Antibody Recognition of the Sulfur Carrier Protein ThiS: Lecture Notes on a Design Series

The target is ThiS, a sulfur carrier protein from Verrucomicrobiales; the sequence shown may be one domain of it. ThiS proteins carry sulfur for thiamine biosynthesis on their C-terminal glycine.

Target: MQITLNGQPHELAATRSVEQLLQDVGLGGKPVVVELNLEAIFPRDFSTTQVNDGDRVEIVTLAAGG

The binder is an antibody Fv, a heavy-chain and a light-chain variable domain, each numbered sequentially.

Starting binder: VH: EVQLVESGGVLVKPGGSLKLSCAASGFTFSDYFMSWVRQTPEKRLEWVATILNSGSKKYYTDDVKGRFTVSRDNARNNLFLQMSHLRSEDTGIYYCSRGHLGQLFEFWGRGTTLTVSS VL: DIQMTQSPTSLSVSVGETVTITCRISENVYGYLAWYQQKEGKSPQLLVYAASNLADGVPSRFSGSGSGTQYSLKINSLQSEDFGNYYCQHSYEQPPTFGGGTKVEIK

Co-folded model of the target and the binder:
């Protein structure tokens, strides 16, 4: 399946939670801001929010403050 | 440099309406989401509303839903807060902020003071 | 909503002293915690994000620490420009909420 991640095509082998996607891209356990299909996804909901084929995901790390 | 300048705060009677403005400069306004955060007379800080880059999505704290509308004019670099059915508990300083979807408030304006009183 | 309790509520200190402000939170926020400074008559400014990272331009005498349900802001060798109010803020869930504030004033 394919999503748009930070404006670029991104391939996924299977449906993923937001948490699993963060781990896949090396951001697991790091403080981030996530937007899924123009909706804010707060960290509490990362593990229960599913990323599906054709979704648009924006991830911004909070550690890059300057 | 990032600058955010709020205006429009005045004394308003309960039940009244008011529109606050925030003029932004020093960055590409349309690339950022914008938020309103207010400070009560007791100095407590409360997130009020956030609007996405294009204005397509808007988020509000429960207390203001149905009464406040956030909007933006990306051509003129302005953020707005239209308020109606004002209550005394809406009294405070209203700050315009550039940040991350209501999660981190990196830059704050100088604030504009709203007083709701009989 | 997540409840955030700051202690102390106020603090009288002299220049050069070390100050620790604590934020206790009703549930784990997993490091999604920021600290803000508000000097008298000014708007808040970001000091610390993601529990321990200093915002740009913040002096190294400030540090943030903690995990889980308890976080702290420390000011080593407090300077005269450090007097004001300090707020913690979580961003773990909607709505983001702030602590009640800590007033740091000159003794």
């Amino acid at each position: 399946m394919q999503i748009t991640l930070n404006g670029q095509p991104h391939e996924l082998a299977a449906t993923r939670s937001v948490e699993q996607l963060l781990q896949d891209v090396g951001l697991g356990g790091k403080p981030v801001v996530v937007e899924l299909n123009l909706e804010a996804i707060f960290p509490r909901d990362f593990s229960t929010t599913q990323v599906n084929d054709g979704d648009r995901v924006e991830i911004v790390t909070l550690a890059a403050g300057g | 440099e990032v600058q955010l300048v709020e205006s429009g705060g005045v004394l308003v009677k309960p039940g009244g309406s008011l529109k606050l403005s925030c003029a932004a400069s020093g960055f590409t306004f349309s690339d950022y989401f914008m938020s309103w955060v207010r400070q009560t007379p007791e100095k407590r800080l409360e997130w009020v509303a956030t609007i996405l880059n294009s204005g397509s999505k808007k988020y509000y704290t429960d207390d203001v839903k149905g009464r406040f509308t956030v909007s933006r004019d990306n051509a003129r670099n302005n953020l707005f807060l239209q308020m109606s059915h004002l209550r005394s508990e809406d009294t405070g300083i209203y700050y315009c902020s550039r940040g991350h979807l209501g999660q981190l408030f990196e830059f704050w304006g100088r604030g504009t003071t709203l007083t709701v009183s009989s | 909503d997540i409840q955030m309790t700051q202690s102390p509520t106020s603090l009288s200190v002299s220049v050069g002293e070390t100050v620790t402000i604590t934020c206790r939170i009703s549930e784990n926020v997993y490091g999604y915690l920021a600290w803000y400074q508000q000097k008298e008559g000014k708007s808040p400014q970001l000091l610390v994000y993601a529990a321990s990272n200093l915002a740009d331009g913040v002096p190294s005498r400030f540090s943030g620490s903690g995990s889980g349900t308890q976080y702290s802001l420390k000011i080593n060798s407090l300077q005269s420009e450090d007097f004001g109010n300090y707020y913690c803020q979580h961003s773990y869930e909607q709505p983001p909420t702030f602590g009640g504030g800590t007033k740091v004033e000159i003794k």

All structures and binding effects described here were computed, not measured.

The site runs along target residues 30 to 46 and takes in the C-terminal stretch near Leu62. It is largely nonpolar (Val33, Leu38, Ala40, Phe42, Pro43), with charges at Lys30, Glu35, Glu39 and Arg44. In the starting model, heavy-chain Leu52, His100, Leu101 and Gln103 covered much of the nonpolar surface. Light-chain Tyr32, Tyr49 and Tyr92 lay over Pro31, Leu62 and Pro43, and light-chain Glu93 paired with Arg44. The starting binder was the first current lead.

1. This design combined the light-chain mutations D56Q (CDR-L2) and Q94W (CDR-L3). Predicted binding was reduced, so the current lead stayed. Asp56 had only grazed target Gly65 and Gly66, while Gln94 lay against Phe42. The model gave no reliable placement for either replacement. Tryptophan is much larger than glutamine, and may have been too bulky beside Phe42.

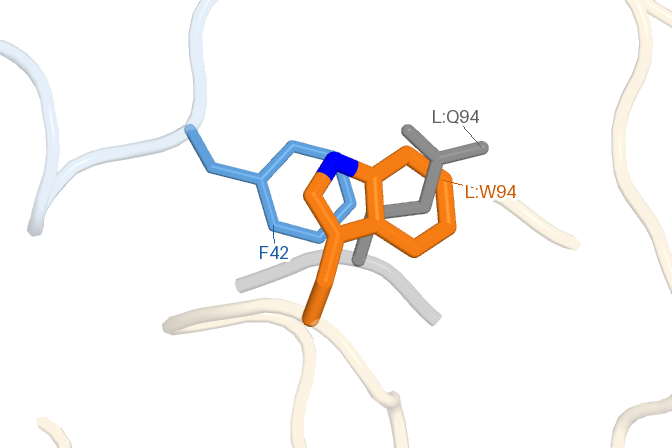
Light-chain Q94W near target Phe42, with the old side chain in gray, the new one in orange and the target residue in blue. Only one of the repeated predictions is pictured each time, with dashes for its possible hydrogen bonds; the text goes by what most predictions agree on, which may be fewer bonds.

2. Two light-chain mutations came next, Y49G (framework) and Y92N (CDR-L3). The pair was predicted to weaken binding and was dropped. Tyr49 had covered target Leu62 and Ala63; Tyr92 had rested on Pro43 and Arg44 and shared a backbone-to-backbone hydrogen bond with Arg44. The mutant's contacts could not be placed with confidence. Both changes removed an aromatic ring, which probably left nonpolar surface less well covered.

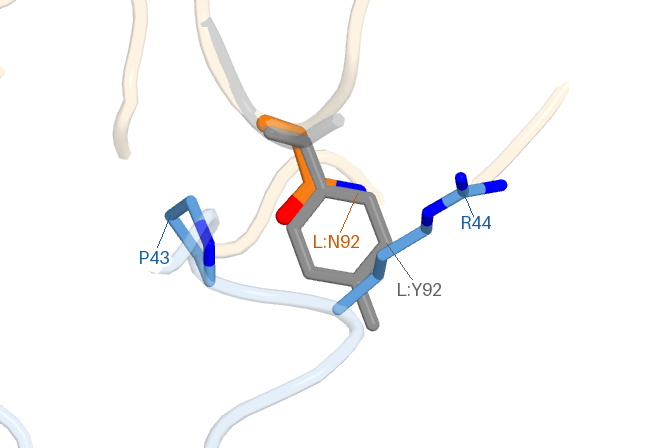
Light-chain Y92N near target Pro43 and Arg44.

3. Heavy-chain K57T (CDR-H2) was joined with light-chain Y32L (CDR-L1). The predicted effect was strongly negative, and the current lead was kept. Lys57 had made only slight contact with target Leu38 and Glu39. Tyr32 had done far more: its side chain hydrogen-bonded to the backbone of Lys30 and Val32 and lay against Pro31, Val32, Pro43 and Leu62. No trustworthy pose emerged for the mutant. Leucine has neither the ring nor the hydroxyl of tyrosine, a likely handicap here.

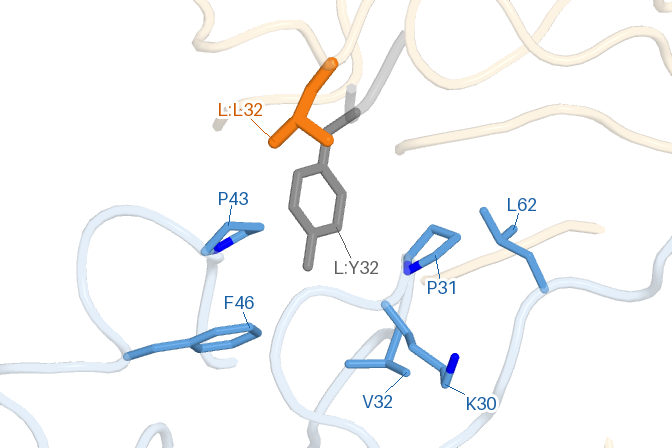
Light-chain Y32L near target Lys30, Pro31, Val32, Pro43, Phe46 and Leu62.

4. A single light-chain mutation, E93A (CDR-L3), was tested alone. It was predicted to strengthen binding and became the current lead. Glu93 had formed a salt bridge with target Arg44; Ala93 kept only the packing against that residue. The contacts do not explain the gain. One possibility is that the charge pair had cost as much in lost water as it returned.

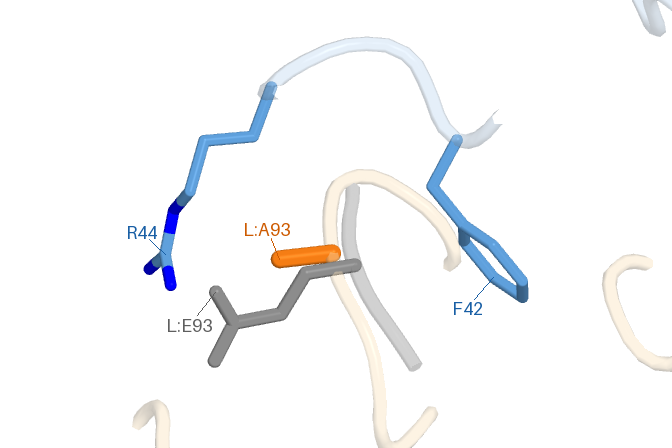
Light-chain E93A near target Phe42 and Arg44.

5. Heavy-chain L101H (CDR-H3) was paired with light-chain Y92R (CDR-L3). The pair was expected to hurt binding badly and was not carried forward. Leu101 had packed on target Val33 and Ala40, and Tyr92 on Pro43 and Arg44. Neither new side chain could be positioned reliably. Arg92 would bring a positive charge towards the positive Arg44, a plausible source of repulsion.

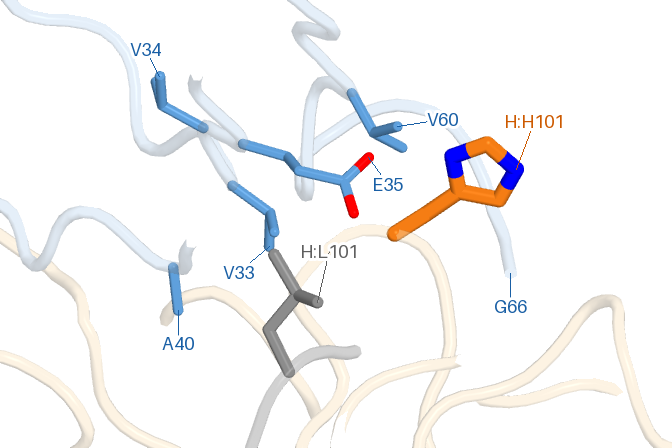
Heavy-chain L101H, laid onto the earlier design's pose, near target Val33, Val34, Glu35, Ala40, Val60 and Gly66.

6. Heavy-chain Q103A (CDR-H3) accompanied light-chain Y49D (framework). This design was predicted to bind more weakly, leaving the current lead in place. Gln103 had touched target Val33 and Phe42, whereas Ala103 held no lasting contact. Tyr49 had covered Leu62 and Ala63 and hydrogen-bonded to the backbone of Gly65; Asp49 only brushed Leu62. Heavy-chain Leu101 also exchanged Ala40 for Val60. Both replacements are smaller, which probably explains much of the lost coverage.

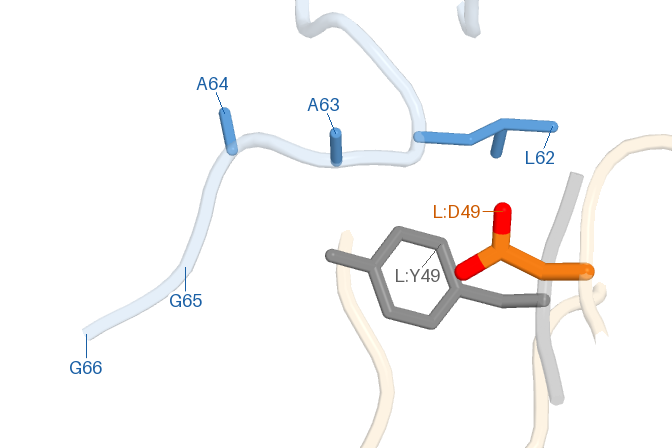
Light-chain Y49D near target Leu62, Ala63, Ala64, Gly65 and Gly66.

7. Here heavy-chain L52T (CDR-H2) was combined with light-chain Y92E (CDR-L3). Predicted binding was reduced, and the current lead was retained. Leu52 had packed on target Leu38, which Thr52 scarcely reached. Glu92 gained a salt bridge with Arg44 and kept the backbone hydrogen bond, but lost Pro43. Heavy-chain Leu101 picked up Val34. The new charge pair apparently did not repay the lost nonpolar contact.

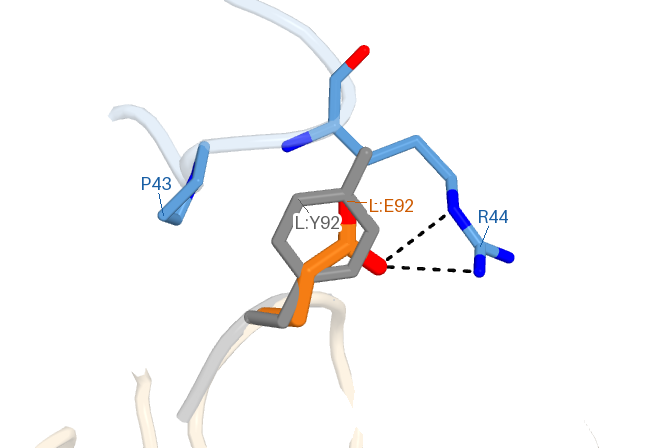
Light-chain Y92E near target Pro43 and Arg44.

8. Heavy-chain N53R (CDR-H2) was introduced with light-chain Q94N (CDR-L3). The predicted effect was positive, and this design became the current lead. Heavy-chain Asn53 had no lasting contact, while Arg53 formed a salt bridge with target Glu35. Asn94 still packed on Phe42, as Gln94 had. The new pairing of opposite charges may have helped, though the two mutations were not separated.

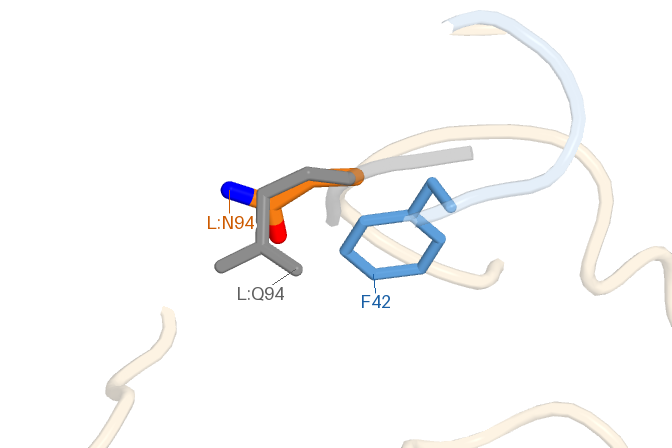
Light-chain Q94N near target Phe42.

9. Two light-chain mutations were made together, Y32S (CDR-L1) and S91D (CDR-L3). The design was predicted to bind far more weakly, so the current lead stood. Tyr32 had hydrogen-bonded to the backbone of target Lys30 and packed on Pro31 and Pro43; Ser91 had made only light contact with Phe42 and Pro43. The mutant's arrangement remained uncertain. Serine keeps a hydroxyl but is probably too small to replace the tyrosine ring.

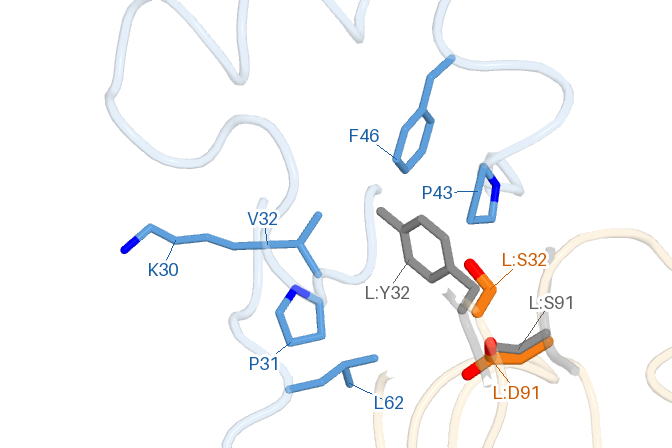
Light-chain Y32S and S91D near target Lys30, Pro31, Val32, Pro43, Phe46 and Leu62.

10. Light-chain Y32R (CDR-L1) was tried by itself. It was predicted to weaken binding severely and was rejected. Arg32 still packed on target Pro43 but lost both Pro31 and the hydrogen bond to the backbone of Lys30. With no other mutation present, the predicted loss belongs to this change. Arginine's lack of an aromatic ring is a likely reason.

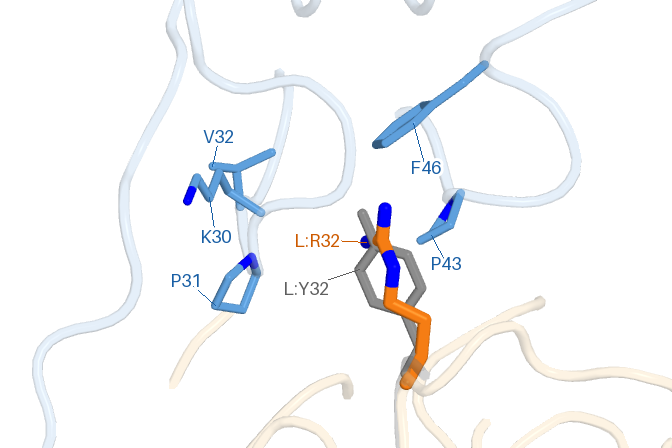
Light-chain Y32R near target Lys30, Pro31, Val32, Pro43 and Phe46.

11. Heavy-chain H100F (CDR-H3) was set alongside light-chain Y92E (CDR-L3). Binding was predicted to be much weaker, and the current lead was unchanged. Phe100 packed on target Val33 just as His100 had. Glu92 again traded Pro43 for a salt bridge with Arg44, and its side chain also hydrogen-bonded to that residue's backbone. These contacts do not account for so large a predicted loss.

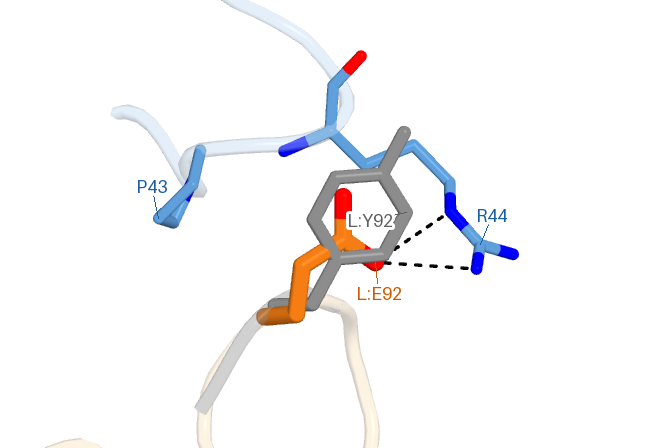
Light-chain Y92E near target Pro43 and Arg44, in the design that also carried heavy-chain H100F.

12. Heavy-chain L101I (CDR-H3) was coupled with light-chain Y92Q (CDR-L3). The predicted effect was again strongly negative, and neither mutation was kept. Yet Ile101 held target Ala40 and added Phe42, while Gln92 retained Pro43, Arg44 and the backbone hydrogen bond. The contacts leave the result unexplained.

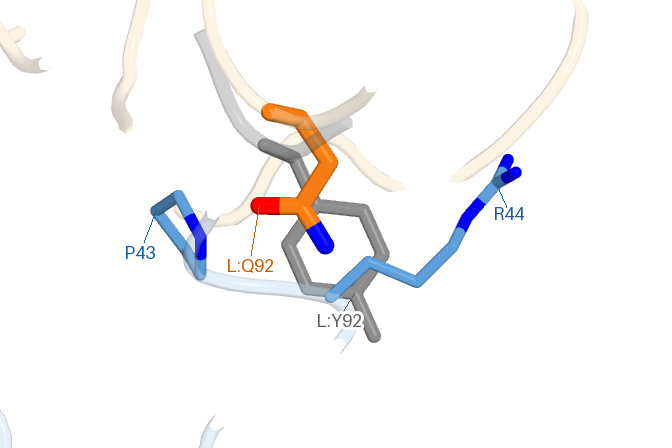
Light-chain Y92Q near target Pro43 and Arg44.

13. Two heavy-chain mutations were combined, F33L (CDR-H1) and Q103F (CDR-H3). Predicted binding was improved, and the design became the current lead. Phe33 had packed on target Glu35 and Ala40, where Leu33 made only slight contact with Ala40. Gln103 had barely met Val33 and Pro43; Phe103 packed on Ala40 and Phe42. Nearby, heavy-chain Arg53 gained Leu38, Ser54 a hydrogen bond to Glu39, and Tyr59 contact with Phe42, while Lys57 lost its salt bridge and packing with Glu39. An aromatic ring probably suits this nonpolar patch better than an amide, but the pair was not split.

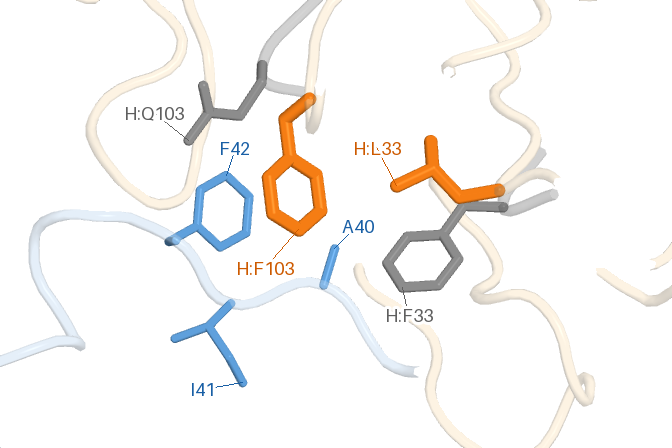
Heavy-chain Q103F and F33L near target Ala40, Ile41 and Phe42, with the old binder laid onto the new pose.

14. The light-chain mutations N53P (CDR-L2) and P96L (CDR-L3) were made together. They were predicted to strengthen binding and were carried forward in a new current lead. Light-chain Asn53 had hydrogen-bonded to the backbone of target Leu62 and Ala64; Pro53 only skimmed Leu62 and Ala63. Leu96 packed on Phe42, as Pro96 had. Nothing in these contacts explains the gain, nor can it be assigned to either mutation.

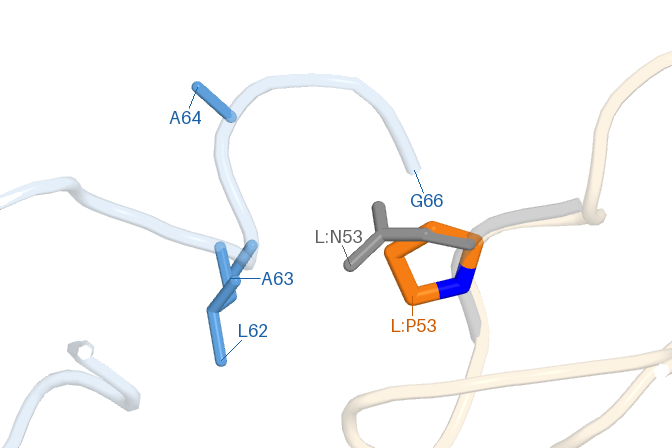
Light-chain N53P near target Leu62, Ala63, Ala64 and Gly66.

15. Heavy-chain F103K (CDR-H3) was joined with light-chain Y32R (CDR-L1). The pair was predicted to weaken binding greatly, and the current lead held. Phe103 had packed on target Ala40, Ile41 and Phe42; Lys103 kept no lasting contact. Arg32 retained Pro43 and a hydrogen bond to the backbone of Val32, but lost Pro31 and the bond to Lys30. Heavy-chain Arg53 lost Leu38 and its own backbone's hydrogen bond to Glu39, and Leu101 moved from Leu62 to Ala40. A charged lysine is probably a poor match for the nonpolar patch.

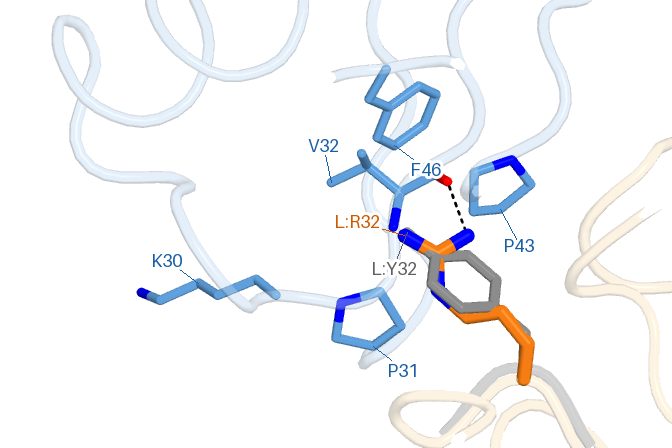
Light-chain Y32R near target Lys30, Pro31, Val32, Pro43 and Phe46, in the design that also carried heavy-chain F103K.

16. Two heavy-chain mutations were tested, S54N (CDR-H2) and F103M (CDR-H3). Predicted binding was sharply reduced, so the current lead remained. Ser54's hydrogen bond to target Glu39 disappeared, and Met103 lost all three of Phe103's partners. Leu101 shifted from Leu62 onto Ala40, Ile41 and Phe42, and Arg53 lost Leu38 and its backbone hydrogen bond to Glu39. Methionine is nonpolar too, so the missing aromatic ring may matter at position 103.

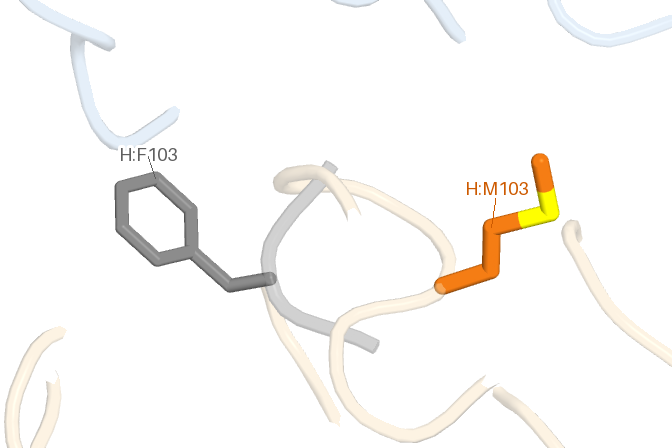
Heavy-chain F103M, with the old binder laid onto the new pose and no target residue close enough to be drawn.

17. Heavy-chain F103N (CDR-H3) was paired with light-chain E27R (CDR-L1). This design was expected to bind much more weakly and was set aside. Asn103 had no lasting contact in place of Phe103's packing on target Ala40, Ile41 and Phe42. Glu27 had formed a salt bridge with Arg44, whereas Arg27 put like charge close to it, a probable source of repulsion. Arg53's backbone hydrogen bond to Glu39 and Leu101's contact with Leu62 were also lost.

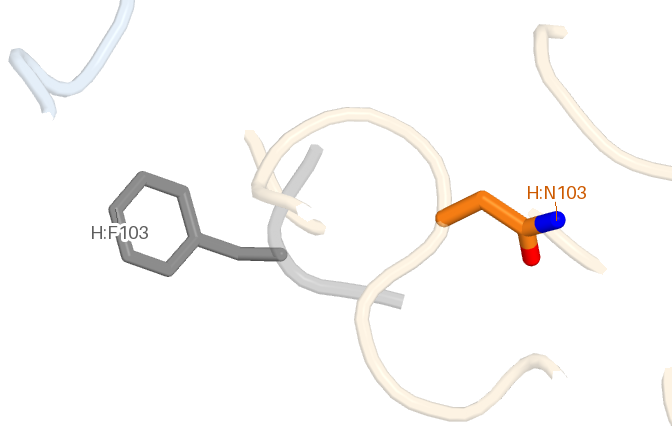
Heavy-chain F103N, with the old binder laid onto the new pose and no target residue close enough to be drawn.

The best design overall was the one from paragraph 14, predicted to bind far more tightly than the starting binder. It carries heavy-chain F33L, N53R and Q103F, and light-chain E93A, Q94N, N53P and P96L.

Best design: VH: EVQLVESGGVLVKPGGSLKLSCAASGFTFSDYLMSWVRQTPEKRLEWVATILRSGSKKYYTDDVKGRFTVSRDNARNNLFLQMSHLRSEDTGIYYCSRGHLGFLFEFWGRGTTLTVSS VL: DIQMTQSPTSLSVSVGETVTITCRISENVYGYLAWYQQKEGKSPQLLVYAASPLADGVPSRFSGSGSGTQYSLKINSLQSEDFGNYYCQHSYANPLTFGGGTKVEIK

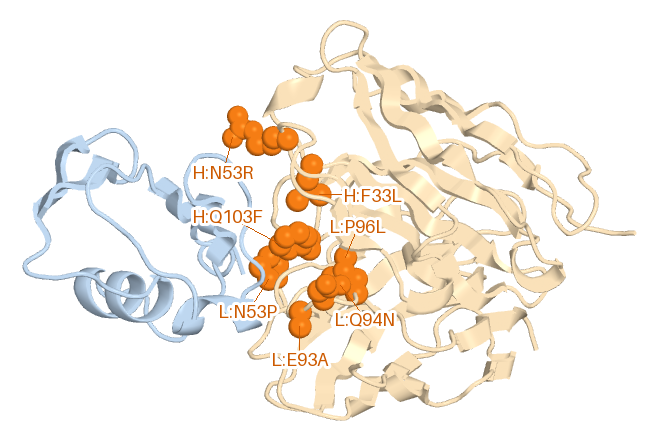
The whole complex of the best design, with the target in pale blue, the binder in pale orange and the side chains that differ from the start as orange spheres.

What does this target want from a binder? The clearest prediction concerns light-chain position 32, where tyrosine is favored over the lone arginine mutation; leucine and serine also did badly, though in pairs. The tyrosine combines a ring against Pro31 and Pro43 with hydrogen bonds to the target backbone. Tyrosine also appears favored at light-chain 92, beside Pro43 and Arg44, and at light-chain 49, over Leu62. Every replacement at these two positions was tested in a pair, so their individual costs remain uncertain.

At heavy-chain 103, the predictions favor phenylalanine against Ala40, Ile41 and Phe42. Alanine, lysine, methionine and asparagine all appeared in weaker pairs. Leucine at heavy-chain 52 and 101 is tentatively favored on similar evidence.

Charge needs care. Arginine at heavy-chain 53 can pair with Glu35, and glutamate at light-chain 27 with Arg44, while added positive charge near Arg44 is best avoided. Yet a salt bridge is no guarantee: alanine was predicted to be better than glutamate at light-chain 93, in a test of that change alone. Light-chain 94 tolerated a small asparagine against Phe42, whereas tryptophan there belonged to a weaker pair. The predictions thus favor aromatic and nonpolar coverage first, with charges placed selectively. Whether any of these designs truly binds remains unknown.